Student: The target is an Rrf2 family transcriptional regulator from Geothrix, with this sequence: MQHSELGIAPSRSIFHTPTRYALQVLVRLPSDGTYRLARCLAADLELPGPYLAKILQILSQCGILESHRGPAGGFRLNRAPEEITLKEVVVAMEGPEPFGDCLLGHHGGKDGCHCPIRPAWDVLQNQLTAFMAETTLQDLKVSHDLSSISDEPDRPDAVPV

The starting minibinder is: SEDENLELSEKDKDFLVKQLEDELGIKFSKKEREKKKKKAAANFNYMKNNPRHKKHARETAKAVRNGEAGSIFVKPFAFIQALFYKPKKKQ

Predicted complex (target, then binder):
């Protein structure tokens, strides 16, 4: 177990925290290819600008985002949300083999886990990989919209006269 | 139902919210838990009614009913729900 980041508890998430922020940014980008400014995205996510800038740069280098300079510039999706998969975002942020090691944390060699459950793990890993390849940014945008439908209805208060 | 009764019980929804709490490292208030249960149900229904995801929804429901915390079907579901959580009020 590594503890080089003293006092920082790792997330229990299936993916690292920057991958979560990458997906959150991508969901907030317009589907019609309109640009958004990095500072607006940072404000929406309540992130420091330099931190978000690193994430945006990685996504641009991997061909998921397109960047332009200037007052009308910023970042936009390089493809329709239906064409951008969860898998390619995960690969961009986590590397080409995000599950090359066992998800259970076993590191039994360079090519993966040597534990007795390895054959069952391979089947499950393939199912997860297929799910990520079939899950699109559009699916995540729909999930975001569904959360608004399931919430309490907004009712105007009389506070603003 | 011919799809192995993919309807989530209240217990199933509560289990999913616990996995979301684990993903986020927090505990929801009673009011927040009810909202998250509705959200989890809506997201699951979207997945089960999508032909691309129907097999995955079936496996997710099995894992939920068996109480399989840490399942590779439950953890991605909790992760996706966590993407839209607004963790706190303004300072």
């Amino acid at each position: 177990m590594q503890h080089s980041e003293l006092g920082i508890a790792p997330s229990r998430s299936i993916f690292h925290t920057p991958t979560r922020y990458a997906l959150q940014v991508l969901v907030r980008l317009p589907s019609d290819g309109t640009y958004r400014l990095a500072r607006c995205l940072a404000a929406d996510l309540e992130l420091p600008g330099p931190y978000l800038a690193k994430i945006l740069q990685i996504l641009s280098q991997c061909g998921i985002l397109e960047s332009h300079r200037g007052p009308a510039g910023g970042f936009r999706l390089n493809r329709a949300p239906e064409e951008i998969t969860l898998k390619e975002v995960v690969v961009a942020m986590e590397g080409p083999e995000p599950f090359g090691d066992c998800l259970l944390g076993h590191h039994g060699g360079k090519d993966g886990c040597h534990c007795p459950i390895r054959p069952a793990w391979d089947v499950l890993q393939n199912q997860l990989t297929a799910f990520m390849a079939e899950t699109t940014l559009q699916d995540l945008k729909v999930s975001h919209d569904l959360s608004s439908i399931s919430d309490e209805p907004d009712r105007p208060d009389a506070v603003p006269v | 139902s011919e799809d192995e009764n993919l309807e989530l019980s209240e217990k199933d929804k509560d289990f999913l919210v616990k996995q979301l709490e684990d993903e986020l490292g927090i505990k929801f208030s009673k009011k927040e838990r009810e909202k998250k249960k509705k959200k989890a149900a809506a997201n699951f229904n979207y997945m089960k009614n999508n032909p691309r995801h129907k097999k995955h929804a079936r496996e997710t429901a099995k894992a939920v009913r068996n109480g399989e915390a840490g399942s590779i079907f439950v953890k991605p579901f909790a992760f996706i729900q966590a993407l839209f959580y607004k963790p706190k009020k303004k300072q």

Tutor: All structures and effects here are predictions, and none rests on a binding measurement.

Student: The first candidate is N43L. In binder helix 2, N43 lies against target S143 and hydrogen bonds to it. What does leucine do?

Tutor: It is predicted to destabilize the complex, so the start remains the baseline. L43 only grazes target S143 and L146, and losing the hydrogen bond probably contributes.

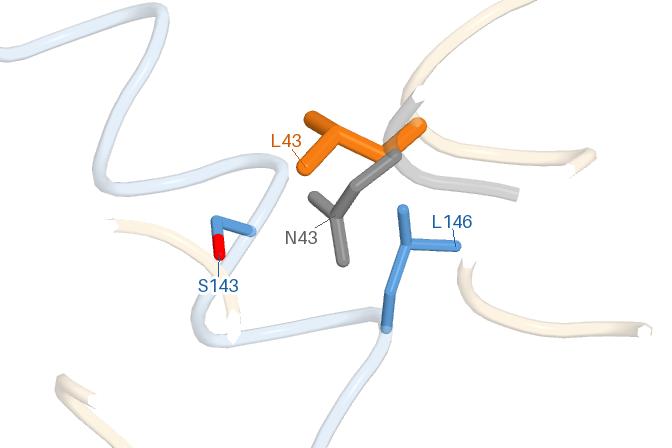
N43L near target S143 and L146, with the old side chain gray, the new one orange and target residues blue. These views use one predicted model apiece and draw its polar contacts as dashes; the description keeps to bonds found in a majority of the models.

Student: What about E23R? In helix 1, E23 touches target S13 and forms a hydrogen bond with it.

Tutor: A large destabilization is predicted. The binder has no reliable placement, so new contacts cannot be read. Reversing the charge near target R12 and R20 may cause repulsion.

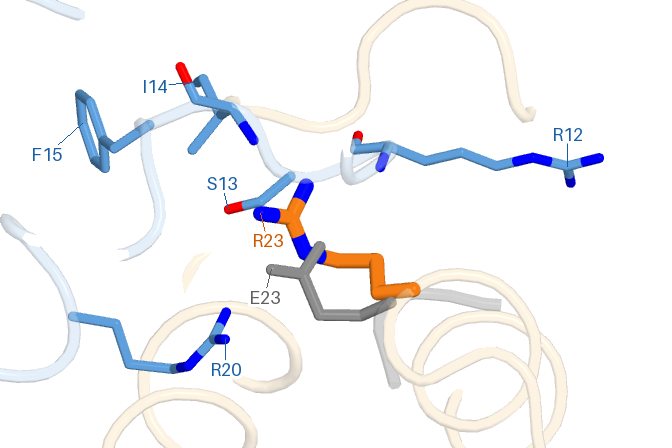
E23R overlaid on the baseline pose, near target R12, S13 and R20.

Student: Next is H53L/F73H. H53 in helix 3 touches target F131 and hydrogen bonds to the E134 backbone, while F73 in helix 4 rests on target L124 and Q127.

Tutor: The pair is predicted to destabilize the complex greatly. The docking is uncertain, and this candidate alone cannot show which mutation is responsible.

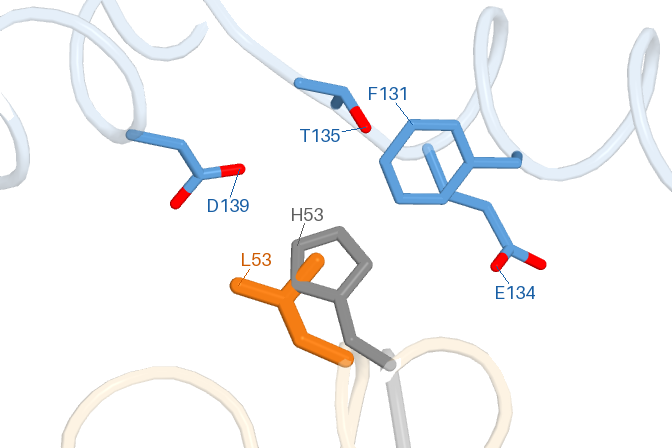
H53L from the paired candidate, overlaid on the baseline pose near target F131 and E134.

Student: And D22Q/K38R, in helices 1 and 2? Neither original residue keeps a consistent target contact.

Tutor: The prediction is strong destabilization, with no dependable binding arrangement. The contacts do not explain why.

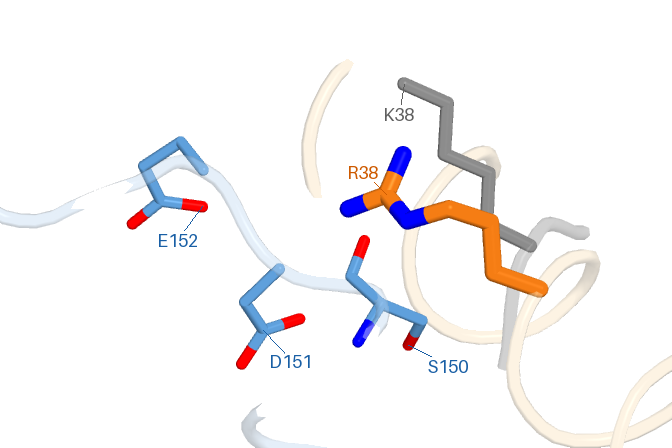
K38R overlaid on the baseline pose, near target S150, D151 and E152.

Student: What does H53L do alone, replacing the histidine that meets target F131 and E134?

Tutor: It is predicted to stabilize the complex and becomes the baseline. L53 nestles against both residues, and binder R52 gains a salt bridge to target D139, although binder K75 and F84 lose contacts with target R12 and L140, respectively. Leucine plausibly suits the nonpolar F131 ring. This also points to F73H as the trouble in the earlier pair.

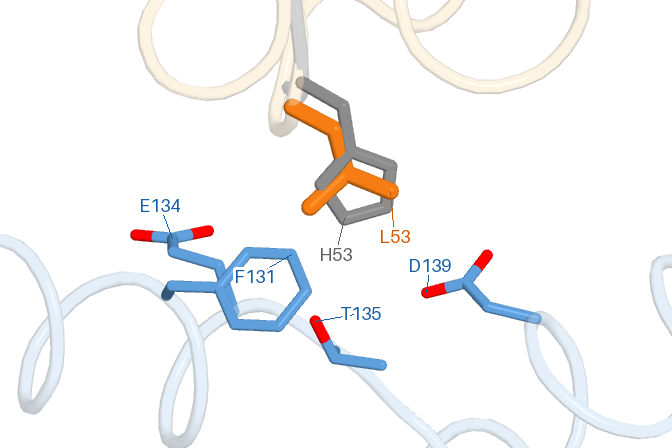
H53L beside target F131, E134, T135 and D139.

Student: How about K75F? In this baseline, K75 in helix 4 leans on target L104.

Tutor: That is predicted to destabilize the complex. F75 finds no lasting partner, and binder N43, P76 and I80 lose their packing against target S143, I14 and L140, respectively. In this setting, the ring seems to disturb the fit.

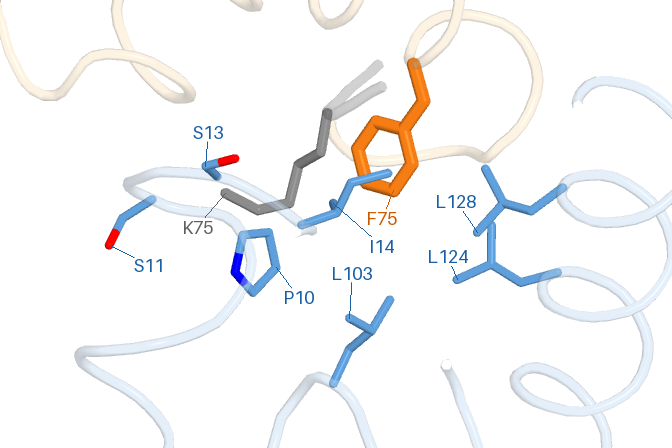
K75F with target P10, I14, L103 and L124 among the residues drawn.

Student: Then G25E/K75S? Loop residue G25 has no regular target partner, and K75 again starts against target L104.

Tutor: Together they are predicted to destabilize the complex severely, leaving its geometry unresolved. Losing glycine's flexibility or lysine's reach could matter, but the two cannot be separated.

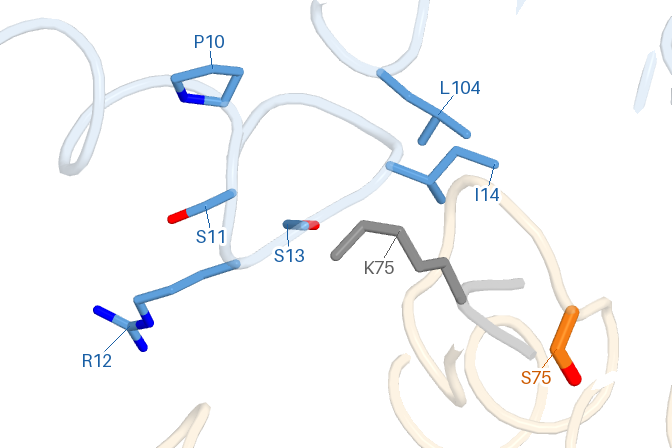
K75S overlaid on the baseline pose, near target R12, I14 and L104.

Student: Consider I80T/K86H. I80 in helix 4 contacts target F131 and L140, and loop residue K86 sits near the likewise positive target R28.

Tutor: Predicted stability falls sharply, and no trustworthy pose emerges. A smaller, polar threonine may weaken the hydrophobic core of the interface, outweighing any relief from repulsion, though neither mutation is tried alone.

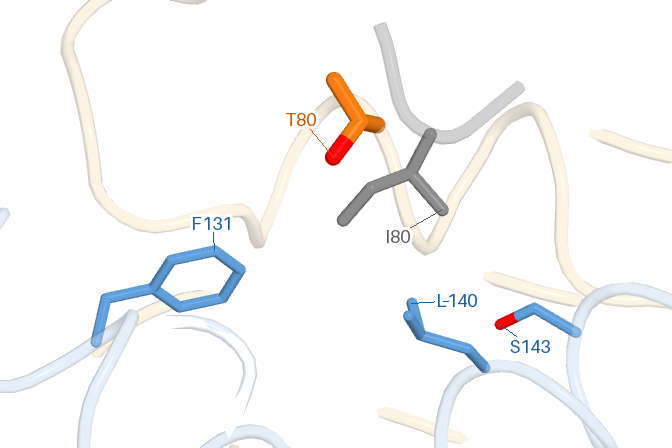
I80T overlaid on the baseline pose, near target F131, L140 and S143.

Student: What about P76M? P76 in helix 4 touches target I14, L128 and F131.

Tutor: Methionine is predicted to stabilize the complex, making H53L/P76M the baseline. It keeps those partners and adds target F15 and M132, while binder M47 reaches target F131. A longer, flexible nonpolar side chain probably fills this hydrophobic patch better.

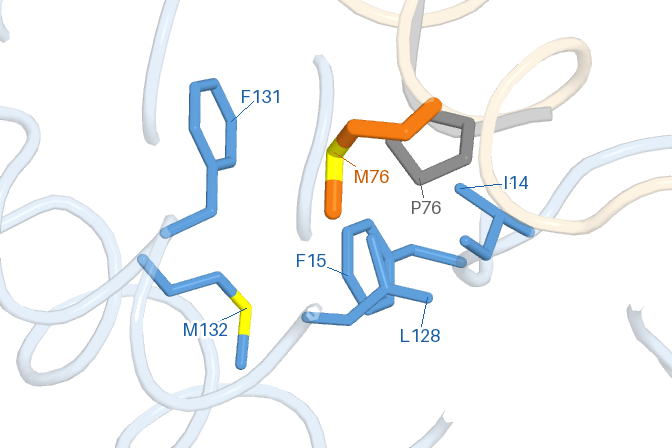
P76M among target I14, F15, L128, F131 and M132.

Student: Next, L53K/H56Y in helix 3. L53 now contacts target F131, E134 and T135, and H56 also touches F131.

Tutor: Predicted stability is about the same, so the baseline stays. K53 hydrogen bonds to target T135. Y56 lies against target F131 and E134, with hydrogen bonds to E134 and the A130 backbone. Lost packing elsewhere, including binder M76 against target M132, may offset these polar gains.

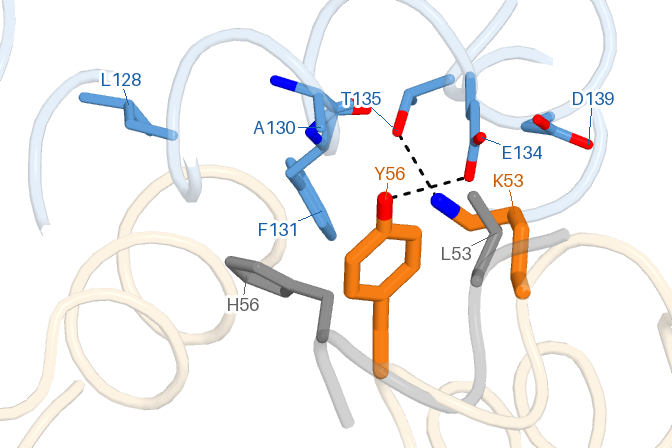
L53K/H56Y beside target A130, F131, E134 and T135.

Student: And N43Y/K89R? N43 rests against target S143, and loop residue K89 forms a salt bridge with target E46.

Tutor: The pair is predicted to be roughly neutral and is not kept. Y43 touches target S143 and L146, and R89 preserves the bridge, as expected for a conserved charge. Tyrosine makes fuller contact than leucine at 43, which may be why it is tolerated.

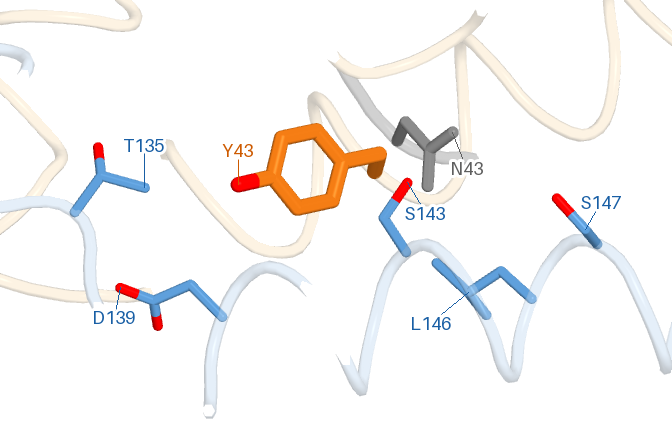
N43Y near target S143, L146 and S147.

Student: What does K88V do? K88 is in a loop, without a persistent target contact.

Tutor: It leaves predicted stability essentially unchanged, and the baseline holds. Valine finds no steady partner either, suggesting that this position contributes little.

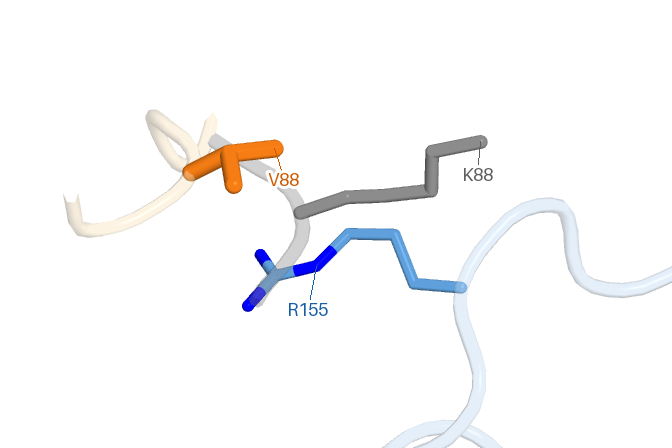
K88V near target R155, with the baseline binder overlaid on the new pose.

Student: How about M76N? M76 contacts target I14, F15, L128, F131 and M132.

Tutor: Asparagine is predicted to destabilize the complex, so methionine stays. N76 retains only F131, the binder shifts, and its E23 loses hold of target S13. A short polar amide seems poorly matched to this greasy patch.

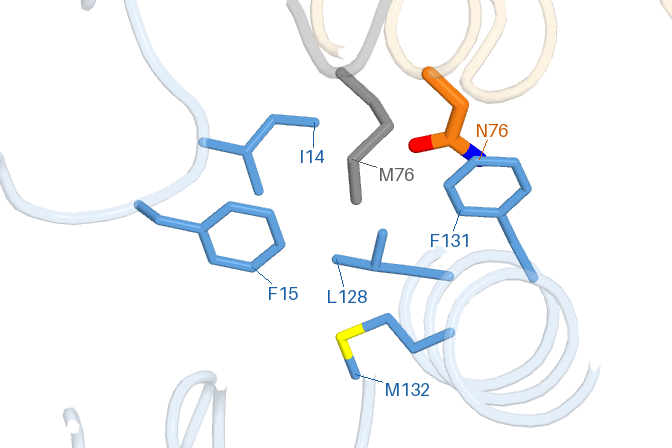
M76N with target I14, F15, L128, F131 and M132.

Student: Then F79W? In helix 4, F79 sits against target I14, F15, T19, R20 and L23.

Tutor: Little change in stability is predicted, and F79 stays. Tryptophan keeps target F15, T19 and L23 but exchanges I14 and R20 for L86. The larger ring apparently redistributes contact without a net gain.

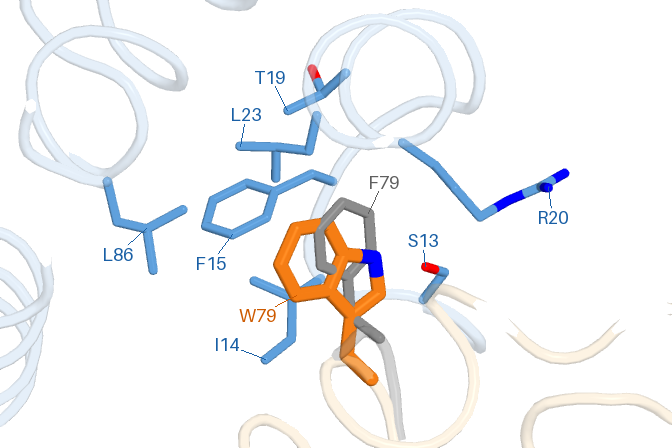
F79W among target F15, T19, L23 and L86.

Student: What about L83F, also in helix 4? L83 touches target R20, L23 and L140, and its backbone hydrogen bonds to target Q24.

Tutor: This mutation is predicted to destabilize the complex and is dropped. F83 keeps the backbone bond and the contacts with L23 and L140, but loses R20. A rigid ring may fit here less well than branched leucine.

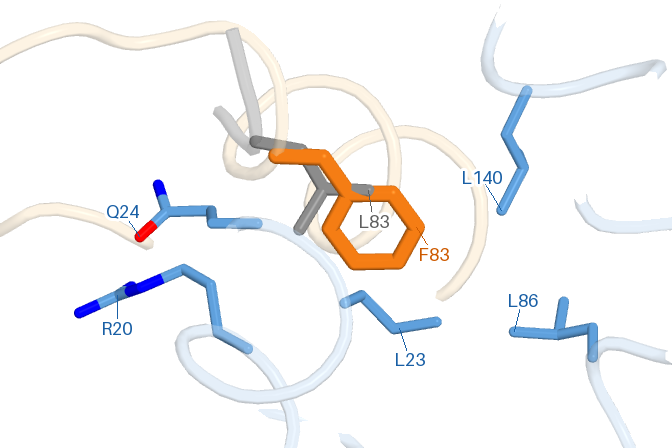
L83F beside target R20, L23, Q24 and L140.

Student: Next is F73Y/K75F. F73 contacts target L124 and Q127, and in the current baseline K75 hydrogen bonds to the backbone of target R12.

Tutor: The pair is predicted to stabilize the complex and joins the baseline. The binder repositions, with Y73 on target Q127 and F131, and F75 on target P10, I14 and F15. Binder E23 trades target S13 for a salt bridge with R20. The shift may give F75 the hydrophobic seat it lacks in the earlier K75F candidate. Both Y73 and M76 are new since then, so no single mutation earns the credit.

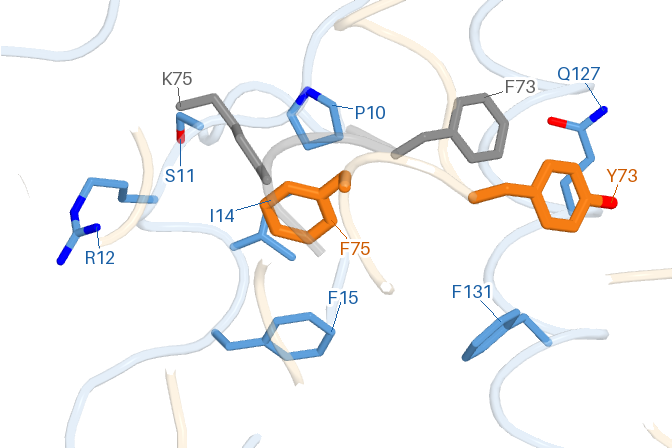
F73Y/K75F with target P10, I14, F15, Q127 and F131.

Student: And I72V? I72 in helix 4 touches target P10, L124, Q127 and L128.

Tutor: The complex is predicted to be about as stable as before, so I72 stays. The shorter valine loses P10 but keeps the rest, and binder F75 gains target S11. The extra methyl group appears dispensable.

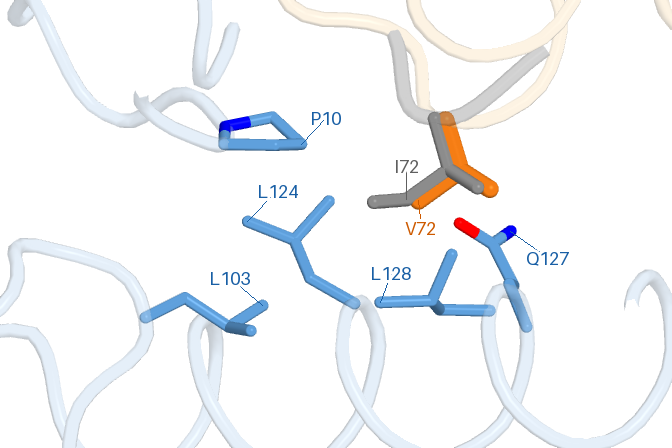
I72V near target P10, L124, Q127 and L128.

Student: Which design comes out best overall?

Tutor: The one carrying H53L/F73Y/K75F/P76M, which is predicted to stabilize the complex greatly relative to the start and has a confidently modelled interface. Its sequence is: SEDENLELSEKDKDFLVKQLEDELGIKFSKKEREKKKKKAAANFNYMKNNPRLKKHARETAKAVRNGEAGSIYVFMFAFIQALFYKPKKKQ

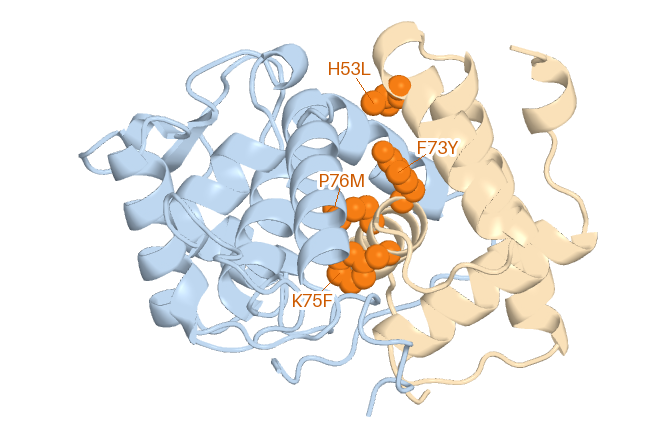
The final complex, with the target pale blue, the binder pale orange and side chains that differ from the start as orange spheres.

Student: So what does this target want from a binder?

Tutor: The predictions favor a largely hydrophobic face on helix 4. Binder I72, Y73, M76 and I80 cover the target surface around L124, Q127, L128, F131 and L140. Binder F75 and F79 meet the region around target F15, while binder L83 and F84 extend the face to target L23, V27 and H144. Position 76 favors a long, flexible nonpolar side chain and 83 favors leucine over phenylalanine, while 72 tolerates valine and 79 tryptophan. Phenylalanine at 75 is favored only in the candidate that also has Y73 and M76. In helix 3, leucine is preferred to histidine at 53.

Around that face, the models favor polar partners: binder E23 with target R12 and R20, binder R52 and Y46 with target D139, binder K55 and H56 with target E134, and binder N43 with target S143. They argue against arginine at 23, leucine at 43 and asparagine at 76. Histidine at 73 and threonine at 80 also look risky, though that evidence comes from paired mutations.